# Fitting a minibinder to a Pedobacter immunity protein

Our target is immunity protein 22 of a polymorphic toxin system from Pedobacter, or possibly one domain of it. The site we'll look at combines strands, neighboring loops and a short stretch of helix.

Here is the target: MAIWQYTIEIIPRGALSDLGTLGFITLDDYNNFDFWENFDLEIEFFDSLTGGLERSRSWSGDIILYGDSESTCIRFFLEGSKISGIDVRIDFRYNYSEILNSVIEFCHLNGFVIIDNLEILDLNSIFFVHHIEKSEQFITYKRLFGDPI

And here is our 94-residue starting minibinder: KIPRRLRREAYDVMEEAFRELKNDENGESFEDFFKDEEVRRRFRGDDFDDFEDIDFDGNPEDFERLLEKLINYVKDDKLKKKIEKTAEILEEYI

Predicted complex (target, then binder):
């Protein structure tokens, strides 16, 4: 993953009923909890999320890729034919607030929440941009490239 | 079986490796990787229609074996060490 990229995951809000918490989760829970166990959604369900990105080839049959893996992209991880994970990479070199707003709007409308580095975040687009801009990844990017976003 | 964070790291390391291979020698290293006999037998079968798709179920042995083959084709020493480290950790789950 490039230094200009930042990765978040989205999961169904309903998965939290079994996990029982918002905010920070343990690494053990992140590693072992199946957020998608009770959710069997088709890829087309996410058309409003992915519609601005072109589906492209991935190196693995376990990954469906929308966009550019070195820039802005959305990745669907599969176990068999079932979605087992979704992540979003944003690219600090471009207007990343646009993709973030789209992701947060999708999550709000469809009952999803965001995981960012073991933290389950409540959906608020304005504060989420601010949250990312406080991250070590963003600070490192700014230090090396001197390119404000 | 594989912890989610380790699985995601393994995918990311493989992605970085394949990106290097695609950029190396006008993509010849990428093509050479998919012509490797063990890669074809283990991950692609006899089908030659599409050389960029590897069909594996993400079990630790498949991840580890794929990484071991990638070491033979990756030229960047920093990336080789990352691949070796990831493969070593995956062995604990085989």
């Amino acid at each position: 993953m490039a230094i200009w990229q930042y990765t978040i995951e989205i999961i169904p809000r309903g998965a939290l009923s079994d996990l029982g918490t918002l905010g920070f989760i343990t690494l053990d829970d992140y590693n072992n909890f199946d957020f998608w166990e009770n959710f069997d959604l088709e890829i087309e369900f996410f058309d409003s999320l992915t519609g601005g990105l072109e589906r492209s080839r991935s190196w693995s049959g376990d990954i469906i890729l929308y966009g550019d893996s070195e820039s802005t992209c959305i990745r669907f991880f599969l176990e068999g034919s079932k979605i087992s994970g979704i992540d979003v990479r944003i690219d600090f070199r471009y207007n990343y607030s646009e993709i973030l707003n789209s992701v947060i709007e999708f999550c709000h409308l469809n009952g999803f929440v965001i995981i960012d580095n073991l933290e389950i975040l409540d959906l608020n687009s304005i504060f989420f941009v601010h949250h990312i801009e406080k991250s070590e990844q963003f600070i490192t990017y700014k230090r090396l490239f001197g390119d404000p976003i | 079986k594989i912890p989610r964070r380790l699985r995601r790291e393994a995918y990311d390391v493989m992605e970085e490796a394949f990106r290097e291979l695609k950029n190396d020698e006008n993509g010849e290293s990428f093509e050479d990787f998919f012509k490797d006999e063990e890669v074809r037998r283990r991950f692609r079968g006899d089908d030659f229609d599409d050389f960029e798709d590897i069909d594996f179920d993400g079990n630790p042995e498949d991840f580890e074996r794929l990484l071991e083959k990638l070491i033979n084709y990756v030229k960047d020493d920093k990336l080789k060490k990352k691949i070796e480290k990831t493969a070593e950790i995956l062995e604990e789950y085989i």

Every verdict on binding comes from scoring predicted interfaces, so structures and outcomes alike are computed, not measured.

The binder's first helix runs from target Tyr30 and Asn31 past target Phe77, Trp59, Arg75 and Arg89. A binder loop, around positions 50 to 57, lies beside target Arg57 through Asp62. We compare each mutant with the baseline, the best design so far.

## D12E+E15K+F18D+E52S

The sequence containing these replacements is predicted to bind far more loosely. In the baseline, binder Asp12 and Glu15 pair with target Arg75 and Arg89, binder Phe18 rests on target Trp59, and binder Glu52 pairs with target Arg57. The mutant cannot be placed reliably. A lysine facing arginines and an acid beside a tryptophan both look like poor matches.

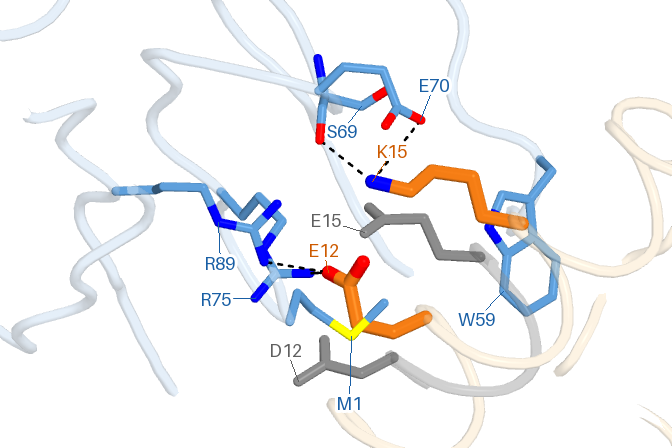
E15K and D12E near target Arg75 and Arg89, with old side chains gray, new ones orange and target residues blue. The close-ups each come from a single predicted structure, whose polar contacts are dashed; only those that persist from model to model count as bonds in the text.

## R5K+Y11F+R19K+D50E

This mutant versus the baseline in predicted binding: advantage to the baseline. Binder Phe11 keeps the ring contacts but, lacking a hydroxyl, loses the hydrogen bond to target Asp62. Binder Lys19 and Glu50 give up salt bridges to target Glu70 and Arg57, respectively. These losses may outweigh binder Lys5's added contact with target Tyr30.

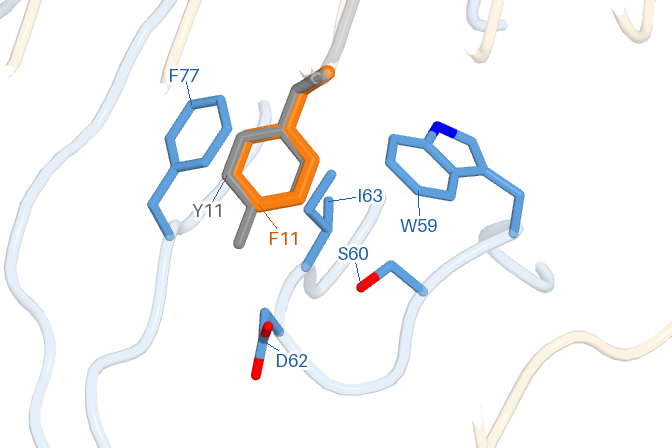
Y11F beside target Trp59, Asp62, Ile63 and Phe77.

## Y11L+E15R+F18K

Our calculations indicate that this combination strongly disfavors complex formation. No dependable pose emerges, so we reason from what is removed: two binder rings that lay against target Trp59, and an acid that faced two target arginines. Another arginine there would presumably be repelled.

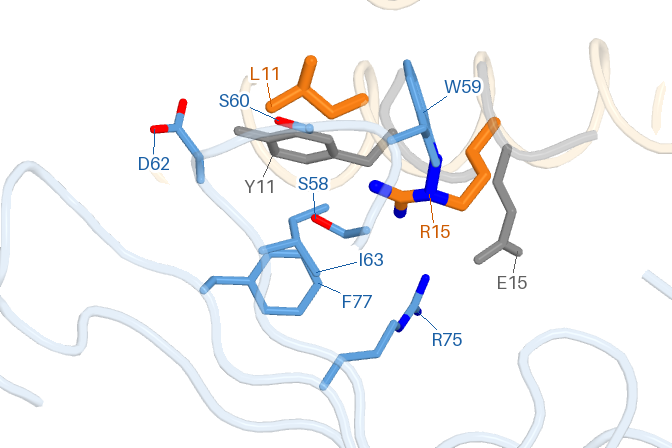
E15R and Y11L with target Trp59, Ile63, Arg75 and Phe77.

## R4S+R5V+R8F

Per the model, this set probably lowers affinity sharply. Binder Arg4 normally hydrogen-bonds to the backbone of target Tyr30 and Phe33, binder Arg5 leans on target Leu27, and binder Arg8 pairs with target Glu9. The mutant's placement is uncertain, but serine is probably too short to do the work at position 4.

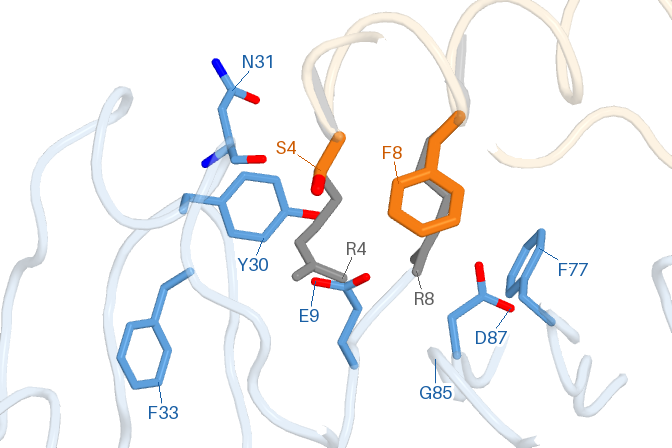
R4S and R8F, laid onto the baseline pose, near target Glu9, Tyr30, Phe33 and Phe77.

## R4Y+E15H+G58N

For this mutant, we'd expect binding to be far weaker than the baseline's. Again we get no trustworthy pose. Binder Gly58 has no steady target contact, so suspicion falls on losing binder Arg4's hydrogen bonds and Glu15's negative charge.

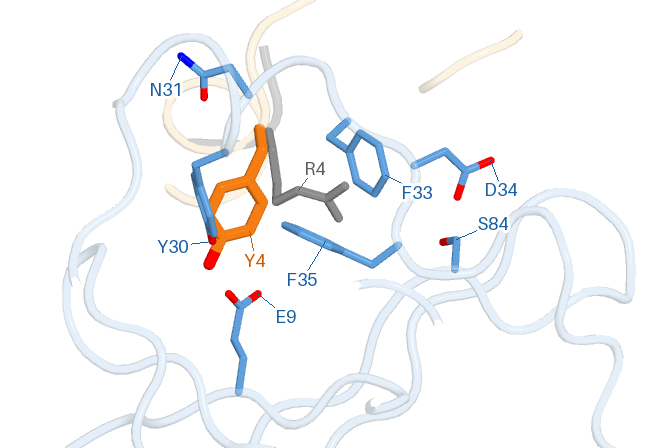
R4Y, overlaid on the baseline pose, beside target Tyr30, Asn31, Phe33 and Phe35.

## R4K+D50E+E52A

The sequence containing these replacements is predicted to bind about as tightly, and we keep the baseline. Binder Lys4, long and positive like arginine, still reaches the backbone of target Tyr30 and Phe33, though it leaves target Phe35. Binder positions 50 and 52 both lose their salt bridges to target Arg57, which suggests those bridges add little.

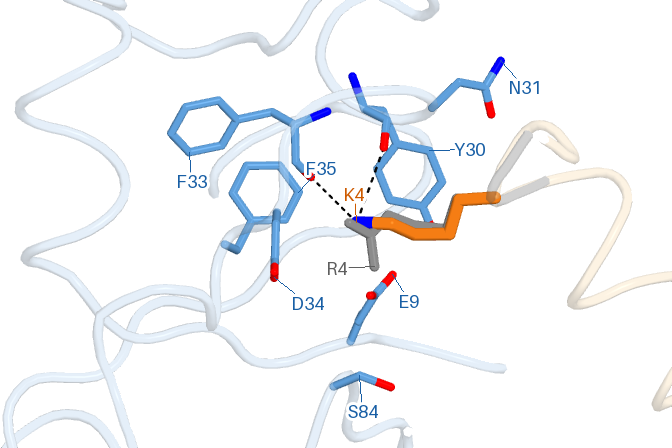
R4K among target Tyr30, Asn31, Phe33 and Phe35.

## M14I+D55K+D57N

Against the baseline, predicted binding shows a large advantage to the mutant, so all three replacements carry forward. Binder Asp55 had placed a negative charge near target Asp62, whereas Lys55 lies against target Gly61. Binder Asn57 makes a backbone hydrogen bond to target Asp62, which the old aspartate only grazed, and binder Ile54 gains one to target Ser60. Binder Ile14 touches target Trp59, as methionine did. Relief of charge repulsion is a likely explanation, although no replacement is tested alone.

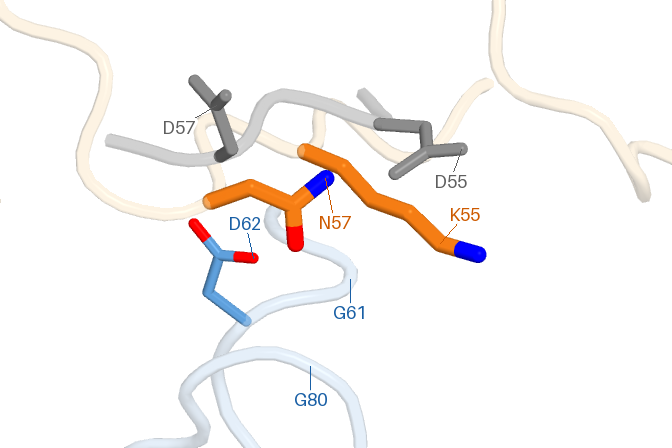
D57N and D55K near target Gly61, Asp62 and Gly80.

## R5M+R8F+E52I

Our calculations find this combination roughly neutral toward complex formation, and it is not kept. Binder Phe8 loses the salt bridge to target Glu9 but touches that residue and target Phe77. Binder Arg4 takes over the bridge, perhaps compensating, and trades its side-chain bonds to target Tyr30 and Phe33 for one to target Ser84. Binder Met5 adds contact with target Tyr30, while binder Ile52 only skims the surface.

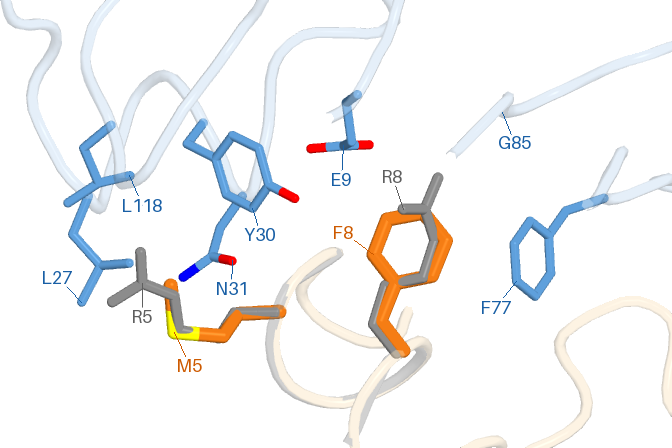
R5M and R8F with target Glu9, Leu27, Tyr30 and Phe77.

## R4L+R5E+Y11W+E15M

Per the model, these replacements probably reduce affinity a great deal. Without a credible pose, we can only infer why. Binder Leu4 has no side-chain hydrogen bond donor, and Met15 has no charge for the target arginines. Binder Glu5 may also suit target Leu27 poorly, and the bulkier ring at 11 may not fit.

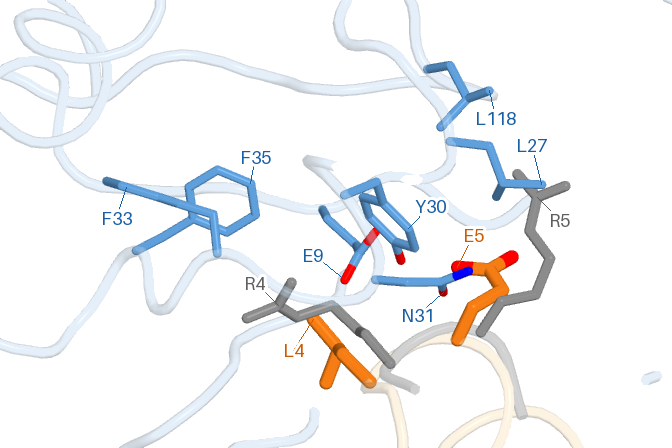
R4L and R5E, superimposed on the baseline pose, near target Leu27, Tyr30, Asn31 and Phe33.

## R5L+F18L+R19K+I89E

Here we'd expect binding on par with the baseline, which stays. Binder Leu18 still covers target Trp59, so a nonpolar side chain may suffice without a ring. Binder Leu5 adds contact with target Tyr30, and binder Lys19 touches target Glu70 without the old salt bridge. Binder position 89 has no steady contact either way.

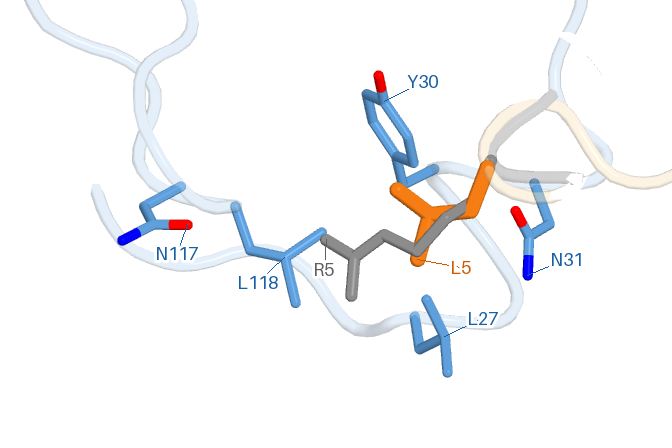
R5L beside target Leu27, Tyr30 and Asn31.

## R5M+S29A+E52I+D53N

The sequence containing these four is predicted to bind more tightly, and it becomes our baseline. Binder Asn53 hydrogen-bonds to the backbone of target Gly61, where aspartate merely brushed the loop. Binder Met5 spans target Leu27 and Tyr30, while binder Ala29 and Ile52 make little or no contact. We've seen R5M and E52I in a tie, which points toward Asn53, but that mutant also carried R8F and lacked S29A, so the credit remains uncertain.

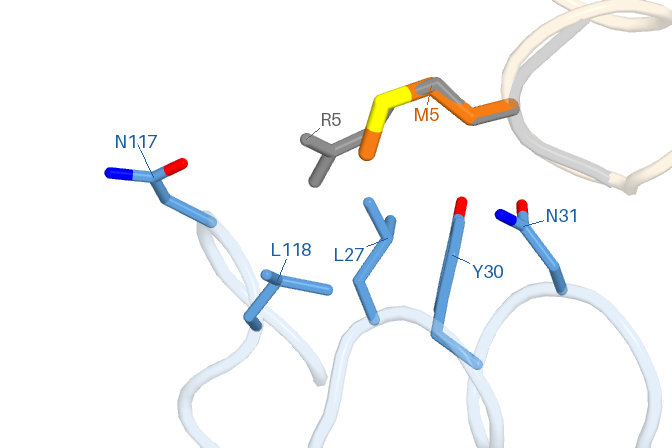
R5M beside target Leu27, Tyr30 and Asn31.

## D12E+E15L+F18I+K55Q

Mutant versus baseline in computed binding: a large advantage to the baseline. Binder Glu12 keeps both salt bridges, Ile18 stays on target Trp59, and binder Gln55 gains hydrogen bonds to target Gly61 and Gly80. However, binder Leu15 loses the bridge to target Arg89, and binder Ile54 loses its backbone pairing with target Trp59. Those losses, perhaps with the removal of positive charge at 55, may dominate.

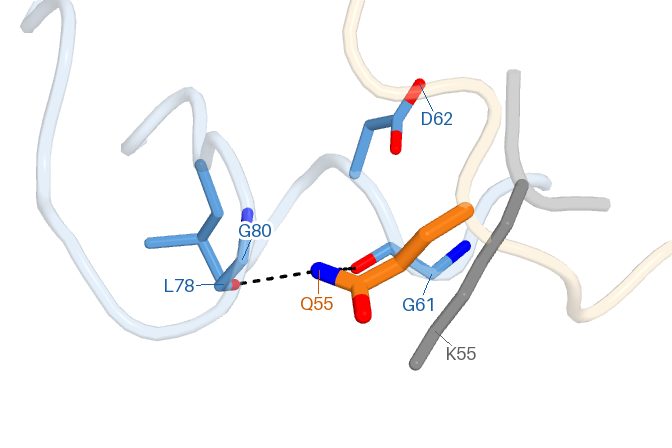
K55Q near target Gly61, Asp62 and Gly80.

## R8E+E15T+F18K+N57L

Our calculations indicate that this set heavily disfavors complex formation. By now, binder Arg8 pairs with target Glu9 and Asp87, so glutamate there would likely be repelled. The binder also gives up its acid at 15 and its nonpolar side chain at 18. With no reliable pose, we cannot tell whether position 57 keeps its backbone bond.

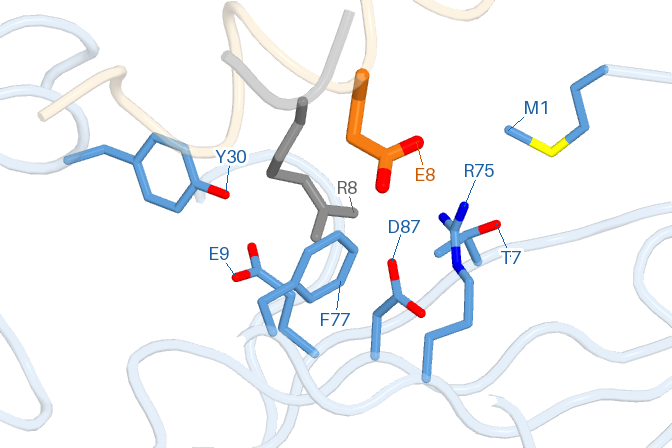
R8E with target Glu9, Tyr30, Phe77 and Asp87.

## M5I+F51W+F56E+N57T

Per the model, this combination probably costs a lot of affinity. Binder Phe56 had rested on target Trp59 and bonded through its backbone to target Asp62, and Glu56 does neither. Binder Trp51 shifts contact from target Arg57 to Trp59, Ser60 and Gly61, while binder Asn53 and Ile54 lose hydrogen bonds. Binder Ile5 keeps methionine's contacts and Thr57 still bonds to target Asp62, so the other loop changes seem the likelier cause.

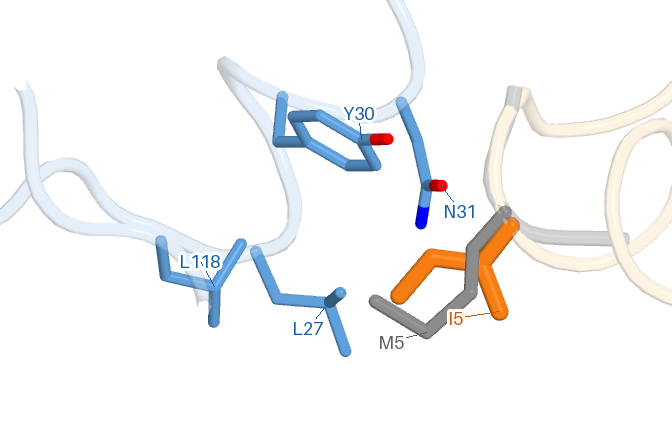
M5I next to target Leu27, Tyr30 and Asn31.

## I14M+I52D+N53D+T86I

For this mutant, we'd expect weaker binding than the baseline's. Binder Asp52 and Asp53 both form salt bridges to target Arg57, but position 53 loses its bond to target Gly61, and binder Tyr11 loses its bond to target Asp62. Binder Met14 still touches target Trp59, and binder position 86 remains without steady contact. The new bridges apparently fail to repay the lost hydrogen bonds.

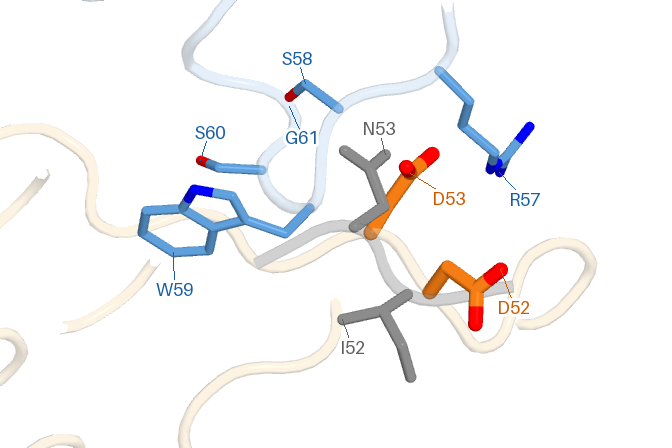
N53D and I52D along target Arg57 through Gly61.

## R5M+M14I+S29A+E52I+D53N+D55K+D57N

Our best design combines M14I+D55K+D57N with R5M+S29A+E52I+D53N, and it is predicted to bind far better than the start, with a confidently modelled interface.

Here is its sequence: KIPRMLRREAYDVIEEAFRELKNDENGEAFEDFFKDEEVRRRFRGDDFDDFINIKFNGNPEDFERLLEKLINYVKDDKLKKKIEKTAEILEEYI

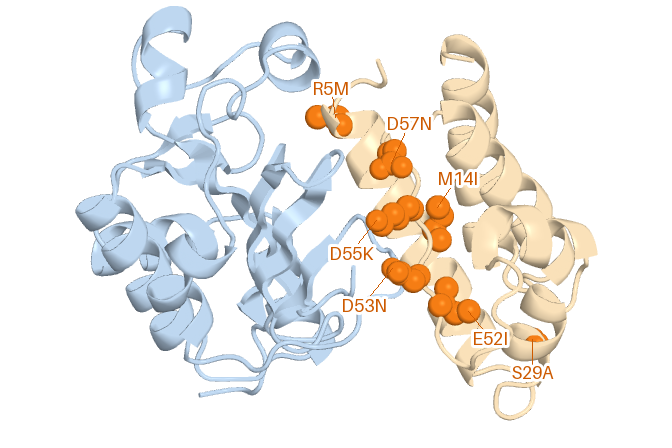
The whole final complex, with the target pale blue, the binder pale orange and side chains that differ from the start as orange spheres.

So what does this target want? Replacements always come in groups here, so these preferences are inferences. On the binder helix, the predictions favor a long, positive donor at 4 and acids at 12 and 15, facing target Arg75 and Arg89. Every mutant that replaces binder Glu15 fares far worse. They also favor tyrosine at 11 and nonpolar side chains at 14 and 18, gathered around target Trp59. Binder position 5 accepts methionine or leucine, and position 8 suits arginine, though phenylalanine is tolerated in a mutant that keeps Arg4.

In the binder loop, the predictions favor nonpolar Ile54 and Phe56 against target Trp59, backbone hydrogen bonds along target Trp59 through Asp62, and asparagines at 53 and 57 with lysine at 55. They argue against acids near target Asp62, charges in place of the nonpolar contacts on target Trp59, reversed charges at binder 8 or 15, and trading hydrogen bonds for salt bridges to target Arg57.